# Tuning a helical minibinder against a bacterial triosephosphate isomerase

An aspartate on a surface helix was the landmark of this site, a negative charge beside small alanines and a neighbouring helix. The target was a bacterial triosephosphate isomerase, an enzyme of glycolysis, and the binder was a 92-residue helical miniprotein. All structures and binding outcomes described here were computer predictions, not measurements.

Target sequence: MRRPLLVANWKMHKDRGEARVYADALRDALTDPELGAGEIVIAPPFTALETLAAALVGSPIALGAQDVSPEAEGAHTGEVSAPMLADLGCKYCIVGHSERRGQHGETSAQVSAKAGALLKAGLRPILCVGETQAQRAAGKTAEIVAEQLQVSLPRIDPPAAGNLVVAYEPIWAIGTGVTATPEQAQEVHALLRKHLRTVFGAEAEKVRLQYGGSVGPGNIQALMSQPDIDGALIGNASLTPETFGQIIANSYLENTSP

Starting binder: MKELIKKAFELAKKDLSSEEFIKEFKKIRKEVAKEFKKMDKEDKKEARKLYIRSIVRILVARGKKNDEKELKKAKESVDKFLKFLEKYEKKR

Co-folded model of the target and the binder:
Amino acid sequence: MRRPLLVANWKMHKDRGEARVYADALRDALTDPELGAGEIVIAPPFTALETLAAALVGSPIALGAQDVSPEAEGAHTGEVSAPMLADLGCKYCIVGHSERRGQHGETSAQVSAKAGALLKAGLRPILCVGETQAQRAAGKTAEIVAEQLQVSLPRIDPPAAGNLVVAYEPIWAIGTGVTATPEQAQEVHALLRKHLRTVFGAEAEKVRLQYGGSVGPGNIQALMSQPDIDGALIGNASLTPETFGQIIANSYLENTSP
Amino acid sequence: MKELIKKAFELAKKDLSSEEFIKEFKKIRKEVAKEFKKMDKEDKKEARKLYIRSIVRILVARGKKNDEKELKKAKESVDKFLKFLEKYEKKR
Repeated sequence: MRRPLLVANWKMHKDRGEARVYADALRDALTDPELGAGEIVIAPPFTALETLAAALVGSPIALGAQDVSPEAEGAHTGEVSAPMLADLGCKYCIVGHSERRGQHGETSAQVSAKAGALLKAGLRPILCVGETQAQRAAGKTAEIVAEQLQVSLPRIDPPAAGNLVVAYEPIWAIGTGVTATPEQAQEVHALLRKHLRTVFGAEAEKVRLQYGGSVGPGNIQALMSQPDIDGALIGNASLTPETFGQIIANSYLENTSP
Repeated sequence: MKELIKKAFELAKKDLSSEEFIKEFKKIRKEVAKEFKKMDKEDKKEARKLYIRSIVRILVARGKKNDEKELKKAKESVDKFLKFLEKYEKKR
């Protein structure tokens, strides 16, 4: 059984003070192992990384970043490297998020380079793929997500496949109030797993697949009951510690056996 | 459990340093965990939901220096959880 992974993608929200209040509240509300059966990550803007790193010392909550440069250092004004993120204590980093692909023209080849840089620095990439509404309406979902995954994958030896996380973002569900049913999400997650098997063989079973559409306290249980949904990359519902805490509680209580 | 949640709420309102608060709050949290182990699966599921909401709102209110708006949210959540716990204890 893959270890569940819940990632709070704050996107462009919160200053340092807001981040500190959130982190202290969530950290201190979590109880011992009954709640912490899986992994919990907060991915703040770059400006709040150090604040969260300090607030999360000694807690089970891990730190993630929302982007990274493919370069380790150099004349890349405005960029942040994987070694810089590792120095701050990040364990995860999002690459290829739909907003970056769509708004910043980020290509799957660039995503591959970023993921490779993260793996070199000992961080775990959360590699995002997903089809647009037009692509889904044209019946192209399987083709698009398979191609994105194939091109976005970094070089990685099969025994290390578990260091990769893949998130499926049905872009048509972002900002629309519409989300995939658990069954619809599972169909795409199963296709992604199948593709990963062609690359990693049996080690593909170590790769955690996250649902990155609309997730809240009401649907996380049904989503994670699916065989190939190992967690979620959560946007709006992650912005308050009470709602994200509810998602955590609902996901872990179902998986706990008294 | 009811007394533990009331104690958490009152502790958060005290003028304690962060270090003092965290030390005392961890004690309450450990006792809460023991109380959850006593609950059956269905009651535990609902109690965990109400607990998380209550505790997070208490801690957010404290982090915002017990702002009146945040304190009201915390009290509403605490009262709802206490009502659930009262009903639960009558069944035992």

In the starting model, the binder's second helix met that aspartate, Asp28, through Phe25 and Arg29. From its third helix, Ile52, Ile55, Val56, Leu59 and Val60 lay across the target's Val21–Ala29 and Pro241–Gly245 stretches, while Lys45, Arg48 and Lys49 made contacts at one end.

Each variant was built on the best design so far, called the reference, and compared with it. Mutations always refer to the binder.

## 1. A33L/R48K

The predicted affinity conferred by A33L/R48K trailed that of the reference, the starting binder. Binder Ala33, in the second helix, had made no lasting contact, whereas Arg48, in the third, had rested against target Leu253. The variant could not be placed reliably, so its new contacts were unknown. Lysine keeps arginine's charge but lacks its broad, flat tip, which may have mattered, though the added bulk at position 33 could also have been responsible. Neither mutation was kept.

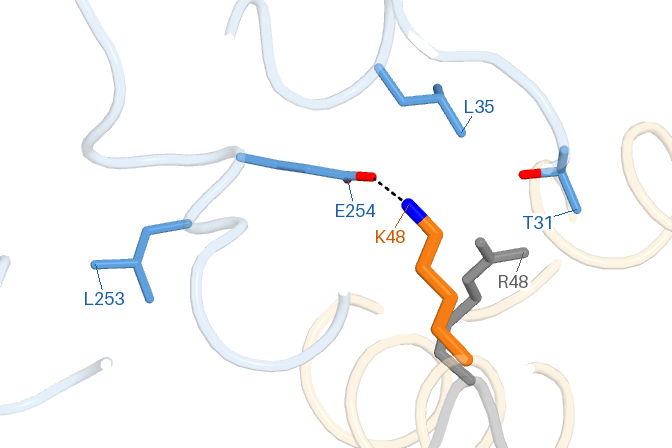
R48K near target Thr31, Leu35, Leu253 and Glu254, with the old side chain in gray, the new one in orange and target residues in blue. In every panel, a dashed line is a polar contact in that particular model; the text follows the consensus of the predictions, so the two can differ.

## 2. F36N/K49Q/V56A

F36N/K49Q/V56A was predicted to reduce binding sharply. Binder Val56 had sat against target Pro241 and Glu242, the backbone of Lys49 had hydrogen-bonded to target Gln246, and Phe36 had no regular partner. No dependable model of the complex emerged. Trimming valine to alanine plausibly left a gap in the nonpolar contact, while replacing phenylalanine with asparagine may have loosened the binder's own fold. The reference stayed in place.

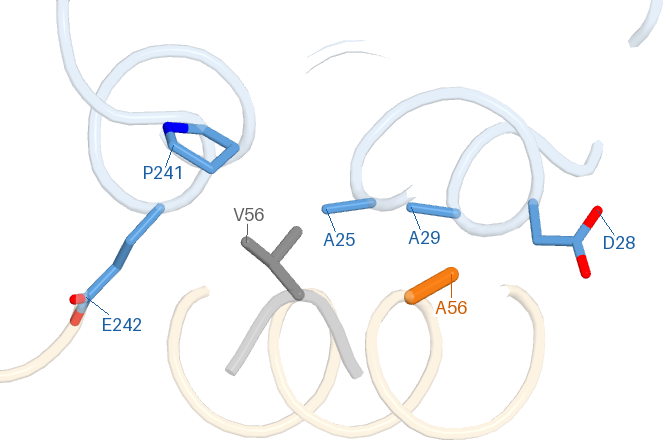
V56A with target Ala25, Asp28, Ala29, Pro241 and Glu242.

## 3. F25L/R53A

F25L/R53A was strongly affinity-reducing in the prediction. The ring of binder Phe25 had lain against target Asp28, and Arg53, in the third helix, had only grazed target Gln246. The variant's position on the target was uncertain. Both mutations shrank a side chain, so lost surface was a reasonable explanation, but the effect could not be divided between them. The pair was discarded.

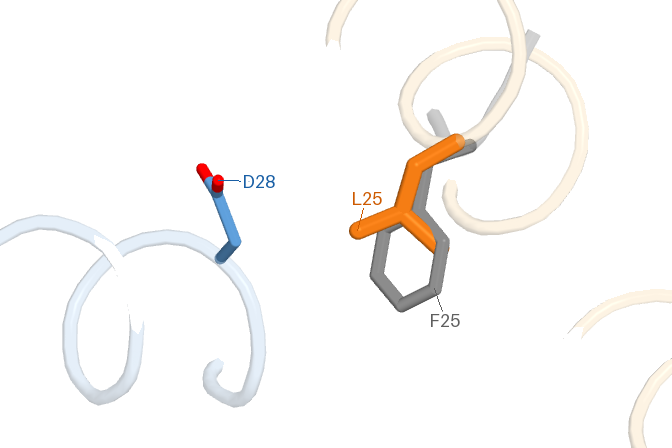
F25L beside target Asp28.

## 4. Y51T/L59K

With Y51T/L59K, predicted binding moved downward. Binder Leu59 had nestled against target Ala25, Asp28 and Ala29, while Tyr51 had brushed Ala29. The model gave no trustworthy arrangement for the variant. Lysine near an aspartate can look attractive, but this position also faced alanine methyl groups, which offer a charge no compensation for losing water. Threonine, meanwhile, is smaller than tyrosine and poorly suited to helices. The reference was unchanged.

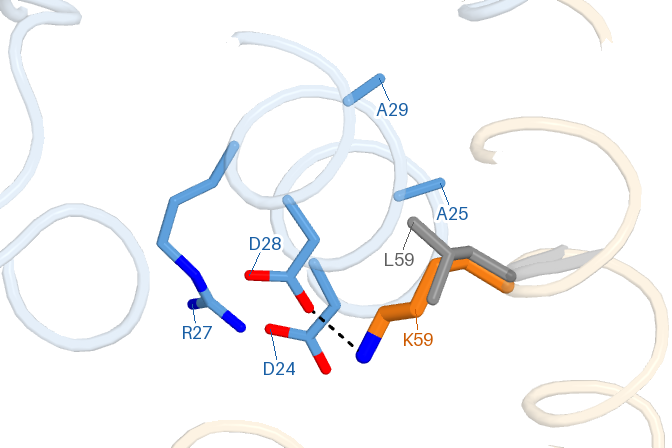
L59K with target Asp24, Ala25, Arg27, Asp28 and Ala29.

## 5. F36L/K45E/I55G

The modelled affinity of F36L/K45E/I55G fell far short of the reference's. Binder Lys45 had hydrogen-bonded to target Gln221, Ile55 had covered target Ala29, and Phe36 had made no persistent contact. The variant found no convincing placement. Glycine removes a side chain entirely and tends to destabilize a helix, and K45E reversed a charge facing an acid-rich target. Either could have contributed, and all three mutations were dropped.

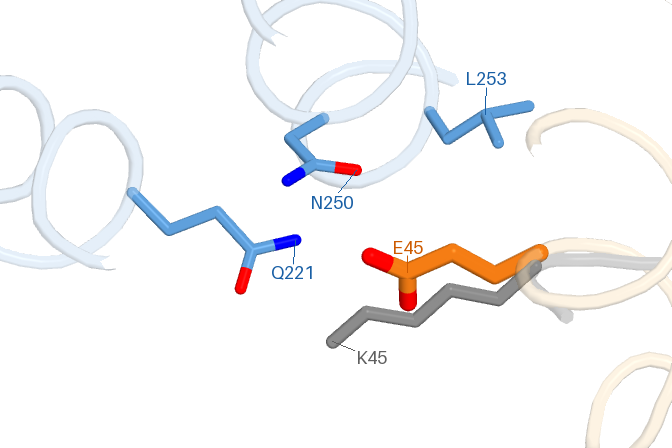
K45E near target Gln221, Asn250 and Leu253, with the variant laid onto the earlier design's pose.

## 6. I22E/K45R/R53Y/S77D

I22E/K45R/R53Y/S77D was predicted to enhance binding. Binder Ile22 had made no regular contact, but Glu22 formed a salt bridge with target Arg27, although it also lay near the like-charged Asp28. Where Arg53 had merely skimmed target Gln246, Tyr53 settled against Gln246 and Ala249 and hydrogen-bonded to Asn250. Tyrosine suits such a mixed patch, offering a ring for packing and a hydroxyl for a polar partner.

Position 45 exchanged its hydrogen bond to target Gln221 for contact with Leu253, and position 77, in the fourth helix, stayed out of the interface. Binder Arg48 also left Leu253 to bond with the backbone of target Glu34. No single mutation could be credited, and all four were carried into the new reference.

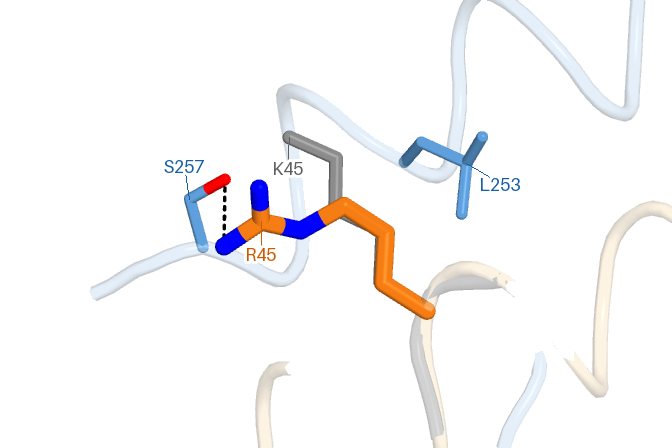
K45R near target Leu253 and Ser257, with the old binder laid onto the new pose.

## 7. K41Y/R57A

The prediction classed K41Y/R57A as affinity-reducing. Binder Lys41 had touched the target's terminal Pro258 and hydrogen-bonded to its backbone. Tyr41 kept the contact but bonded to the backbone of Thr256 instead. Arg57 had formed a salt bridge with target Glu242, which Ala57 could not reach, and the bond from binder Arg48 to target Glu34 also vanished. With several contacts changing together, the salt bridge alone could not be blamed. The mutations were not retained.

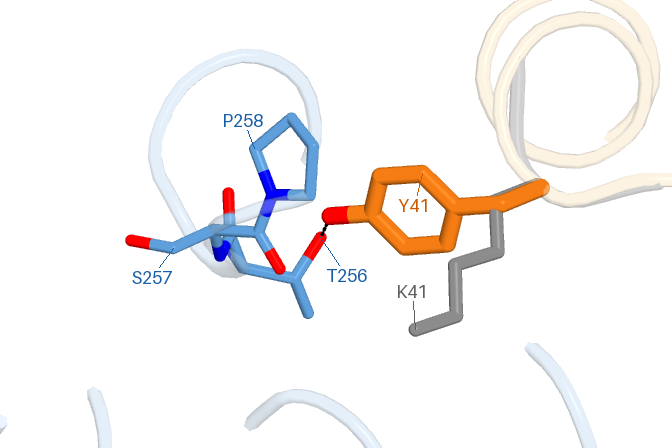
K41Y near target Thr256, Ser257 and Pro258, with the old binder laid onto the new pose.

## 8. K49Y/I52Y/L59Q

For K49Y/I52Y/L59Q, the predicted direction was steeply downward. Binder Lys49 had lain along target Ala249 and Leu253, Ile52 against Gly245 and Ala249, and Leu59 against Ala25, Asp28 and Ala29. The complex could no longer be modelled with assurance. Glycine and alanine let a partner helix approach closely, so two tyrosines may have crowded this surface. Glutamine, like lysine in variant 4, also put a polar tip where leucine had covered alanines. The reference stood.

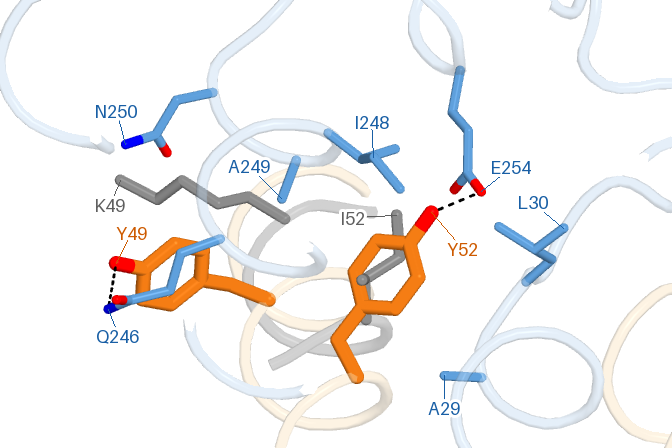
I52Y and K49Y with target Ala29, Leu30, Gln246, Ile248, Ala249, Asn250 and Glu254.

## 9. I55M/R57T/K87E

The computed affinity conferred by I55M/R57T/K87E exceeded that of the reference. Binder Met55 covered target Ala29, as isoleucine had. Thr57 gave up the salt bridge to target Glu242 and only grazed it, showing that the bridge was dispensable in this combination. Position 87, in the fourth helix, had no lasting contact before or after.

The contacts did not explain the gain. Flexible methionine may have fitted better, or the lower net charge may have helped the binder itself. All three mutations joined the reference.

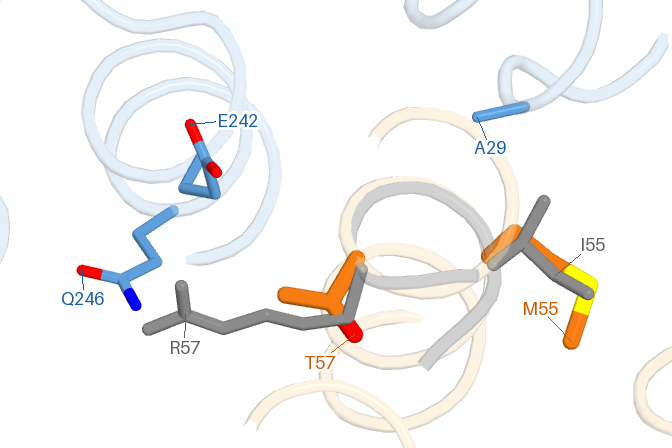
R57T and I55M with target Ala29, Glu242 and Gln246.

## 10. K7E/S18K

K7E/S18K strengthened predicted binding. Binder Ser18, in the second helix, had not engaged the target, but the longer Lys18 formed a salt bridge with target Asp24, despite the nearby positive charge of Arg20. Position 7, in the first helix, remained outside the interface. Binder Arg29 and Lys30 both gained salt bridges to target Asp32, while Arg29 lost its bond to the backbone of Asp28.

Better charge pairing along the second helix was the likeliest explanation, although S18K was never tried alone. This variant became the reference.

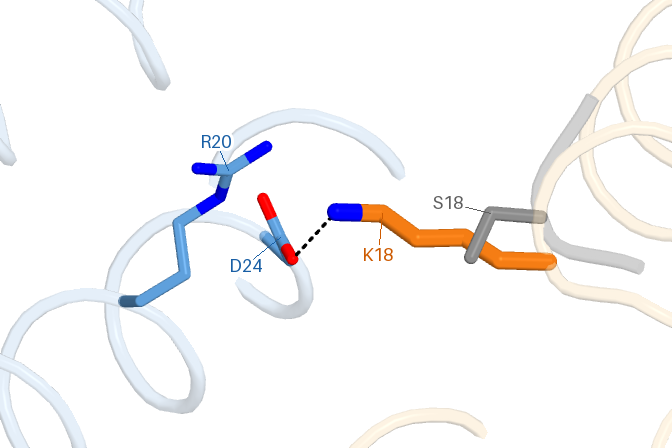
S18K with target Arg20 and Asp24.

## 11. R45K/Y53A

R45K/Y53A came out as heavily affinity-reducing in the model. In the reference, binder Arg45 had leaned on target Tyr252 and paired with Glu254, whereas Lys45 only brushed Gln221. Ala53 lost tyrosine's contact with target Ala249 and its hydrogen bond to Asn250, retaining a faint touch on Gln246. Farther away, the salt bridge from binder Arg29 to target Asp32 disappeared.

Keeping a positive charge at position 45 did not preserve arginine's contacts, and alanine at 53 again accompanied a large loss, as in variant 3. Both mutations were rejected.

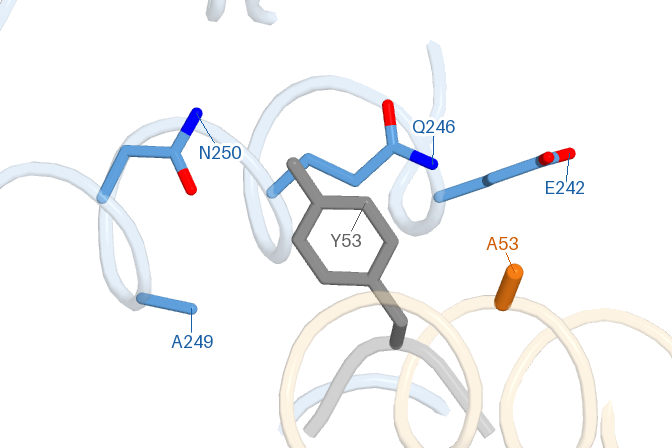
Y53A with target Glu242, Gln246, Ala249 and Asn250.

## 12. R45W/V60R

R45W/V60R sent predicted binding far downward. Binder Arg45 had engaged target Tyr252 and Glu254, and Val60 had fitted against Pro241 and Glu242. No reliable binding mode was found for the variant. Tryptophan cannot form a salt bridge, and arginine at position 60, though complementary to glutamate in charge, may have been too large for a spot filled by valine. The reference was kept.

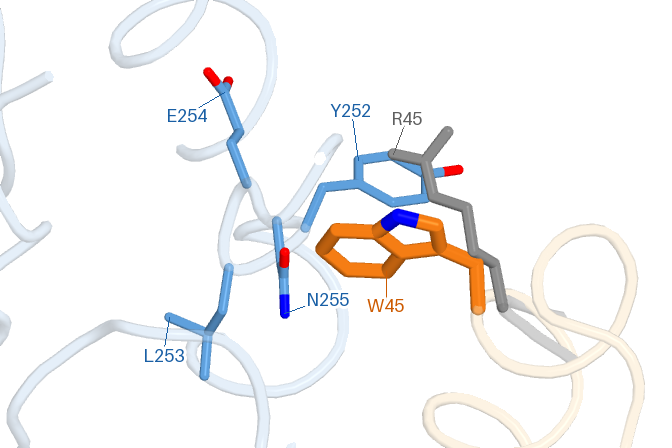
R45W with target Tyr252, Leu253, Glu254 and Asn255.

## 13. K18E/A33S/Y51D/I52V

The expected affinity of K18E/A33S/Y51D/I52V lagged far behind the reference's. Binder Glu18 lost lysine's salt bridge to target Asp24, and Asp51 lost tyrosine's contact with target Pro33. Val52 still touched target Ala249 but exchanged Leu30 for Leu35 and Gly245. Ser33 grazed target Asp32, much as alanine had, while binder Arg29 lost its salt bridges to Asp28 and Asp32.

Adding negative charges opposite an acidic stretch probably hurt, though the smaller side chain at 52 may have shared the blame. None of the four was adopted.

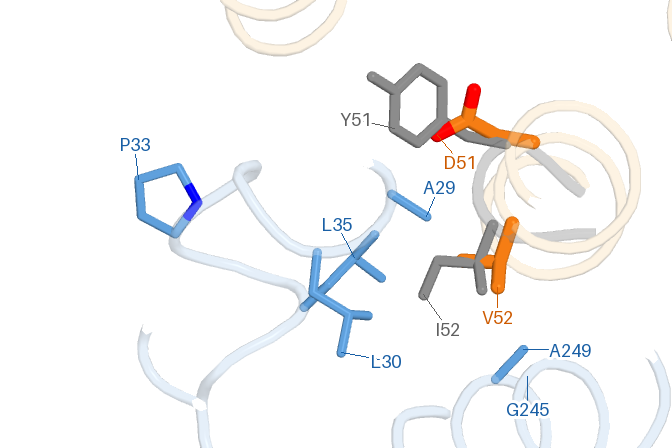
I52V and Y51D with target Ala29, Leu30, Pro33, Leu35, Gly245 and Ala249.

## 14. E22D/F25L/A33S/I52V

E22D/F25L/A33S/I52V was predicted to weaken binding greatly. The shorter binder Asp22 lost the salt bridge to target Arg27 yet remained near the repelling Asp28. Leu25 still touched Asp28, as phenylalanine had. Val52 kept target Ala249 but lost Leu30, and Ser33 no longer grazed Asp32. Binder Arg29 and Lys30 also lost contacts with Asp32.

Each mutation looked conservative, but three shortened a side chain, suggesting that reach mattered as well as chemical class. Because A33S and I52V appeared together in both this variant and the previous one, their effects could not be separated. The reference was retained.

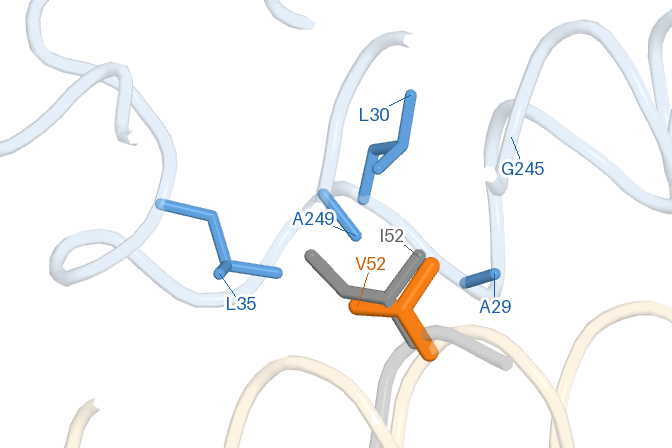
I52V with target Ala29, Leu30, Leu35, Gly245 and Ala249.

## The resulting design

Variant 10 was the best overall, with a confidently modelled interface and predicted binding far above that of the starting binder. It carried K7E/S18K/I22E/K45R/R53Y/I55M/R57T/S77D/K87E.

Final binder: MKELIKEAFELAKKDLSKEEFEKEFKKIRKEVAKEFKKMDKEDKREARKLYIYSMVTILVARGKKNDEKELKKAKEDVDKFLKFLEEYEKKR

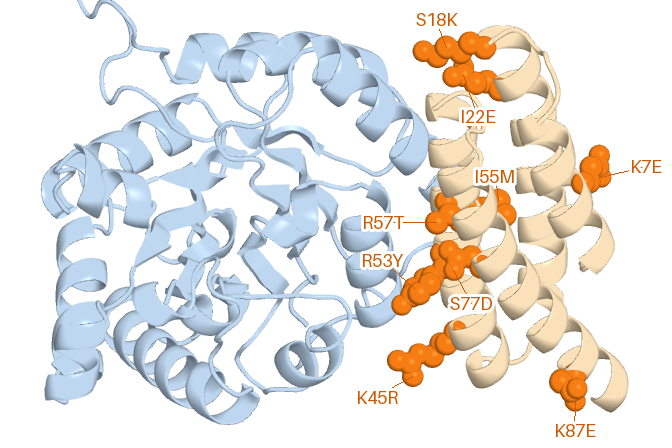
The final complex, with the target in pale blue, the binder in pale orange and side chains that differ from the start as orange spheres.

## What this target wants from a binder

Mutations always came in groups, so preferences at single positions remained inferences. At the centre, the predictions favored medium-sized nonpolar side chains on the binder's third helix. Ile52, Met55, Val56, Leu59 and Val60 together covered target Ala25, Ala29, Leu30, Pro241 and Ala249. Aromatic residues flanked them, with binder Phe25 on target Asp28, Phe36 and Tyr51 on Pro33, and Tyr53 reaching Gln246, Ala249 and Asn250.

Around the rim, the predictions favored long side chains of complementary charge: binder Lys18 for target Asp24, Glu22 for Arg27, Arg29 for Asp28 and Asp32, Lys30 for Asp32, and Arg45 for Glu254. Binder Arg48 added a hydrogen bond to the backbone of target Glu34, while a salt bridge from position 57 was not required.

The predictions disfavored variants that shrank the central side chains, put tyrosines at 49 and 52, placed polar or charged groups at 59 or 60, or brought acids to 18, 45 or 51. Even lysine for arginine, aspartate for glutamate and valine for isoleucine appeared only in variants predicted to bind less well.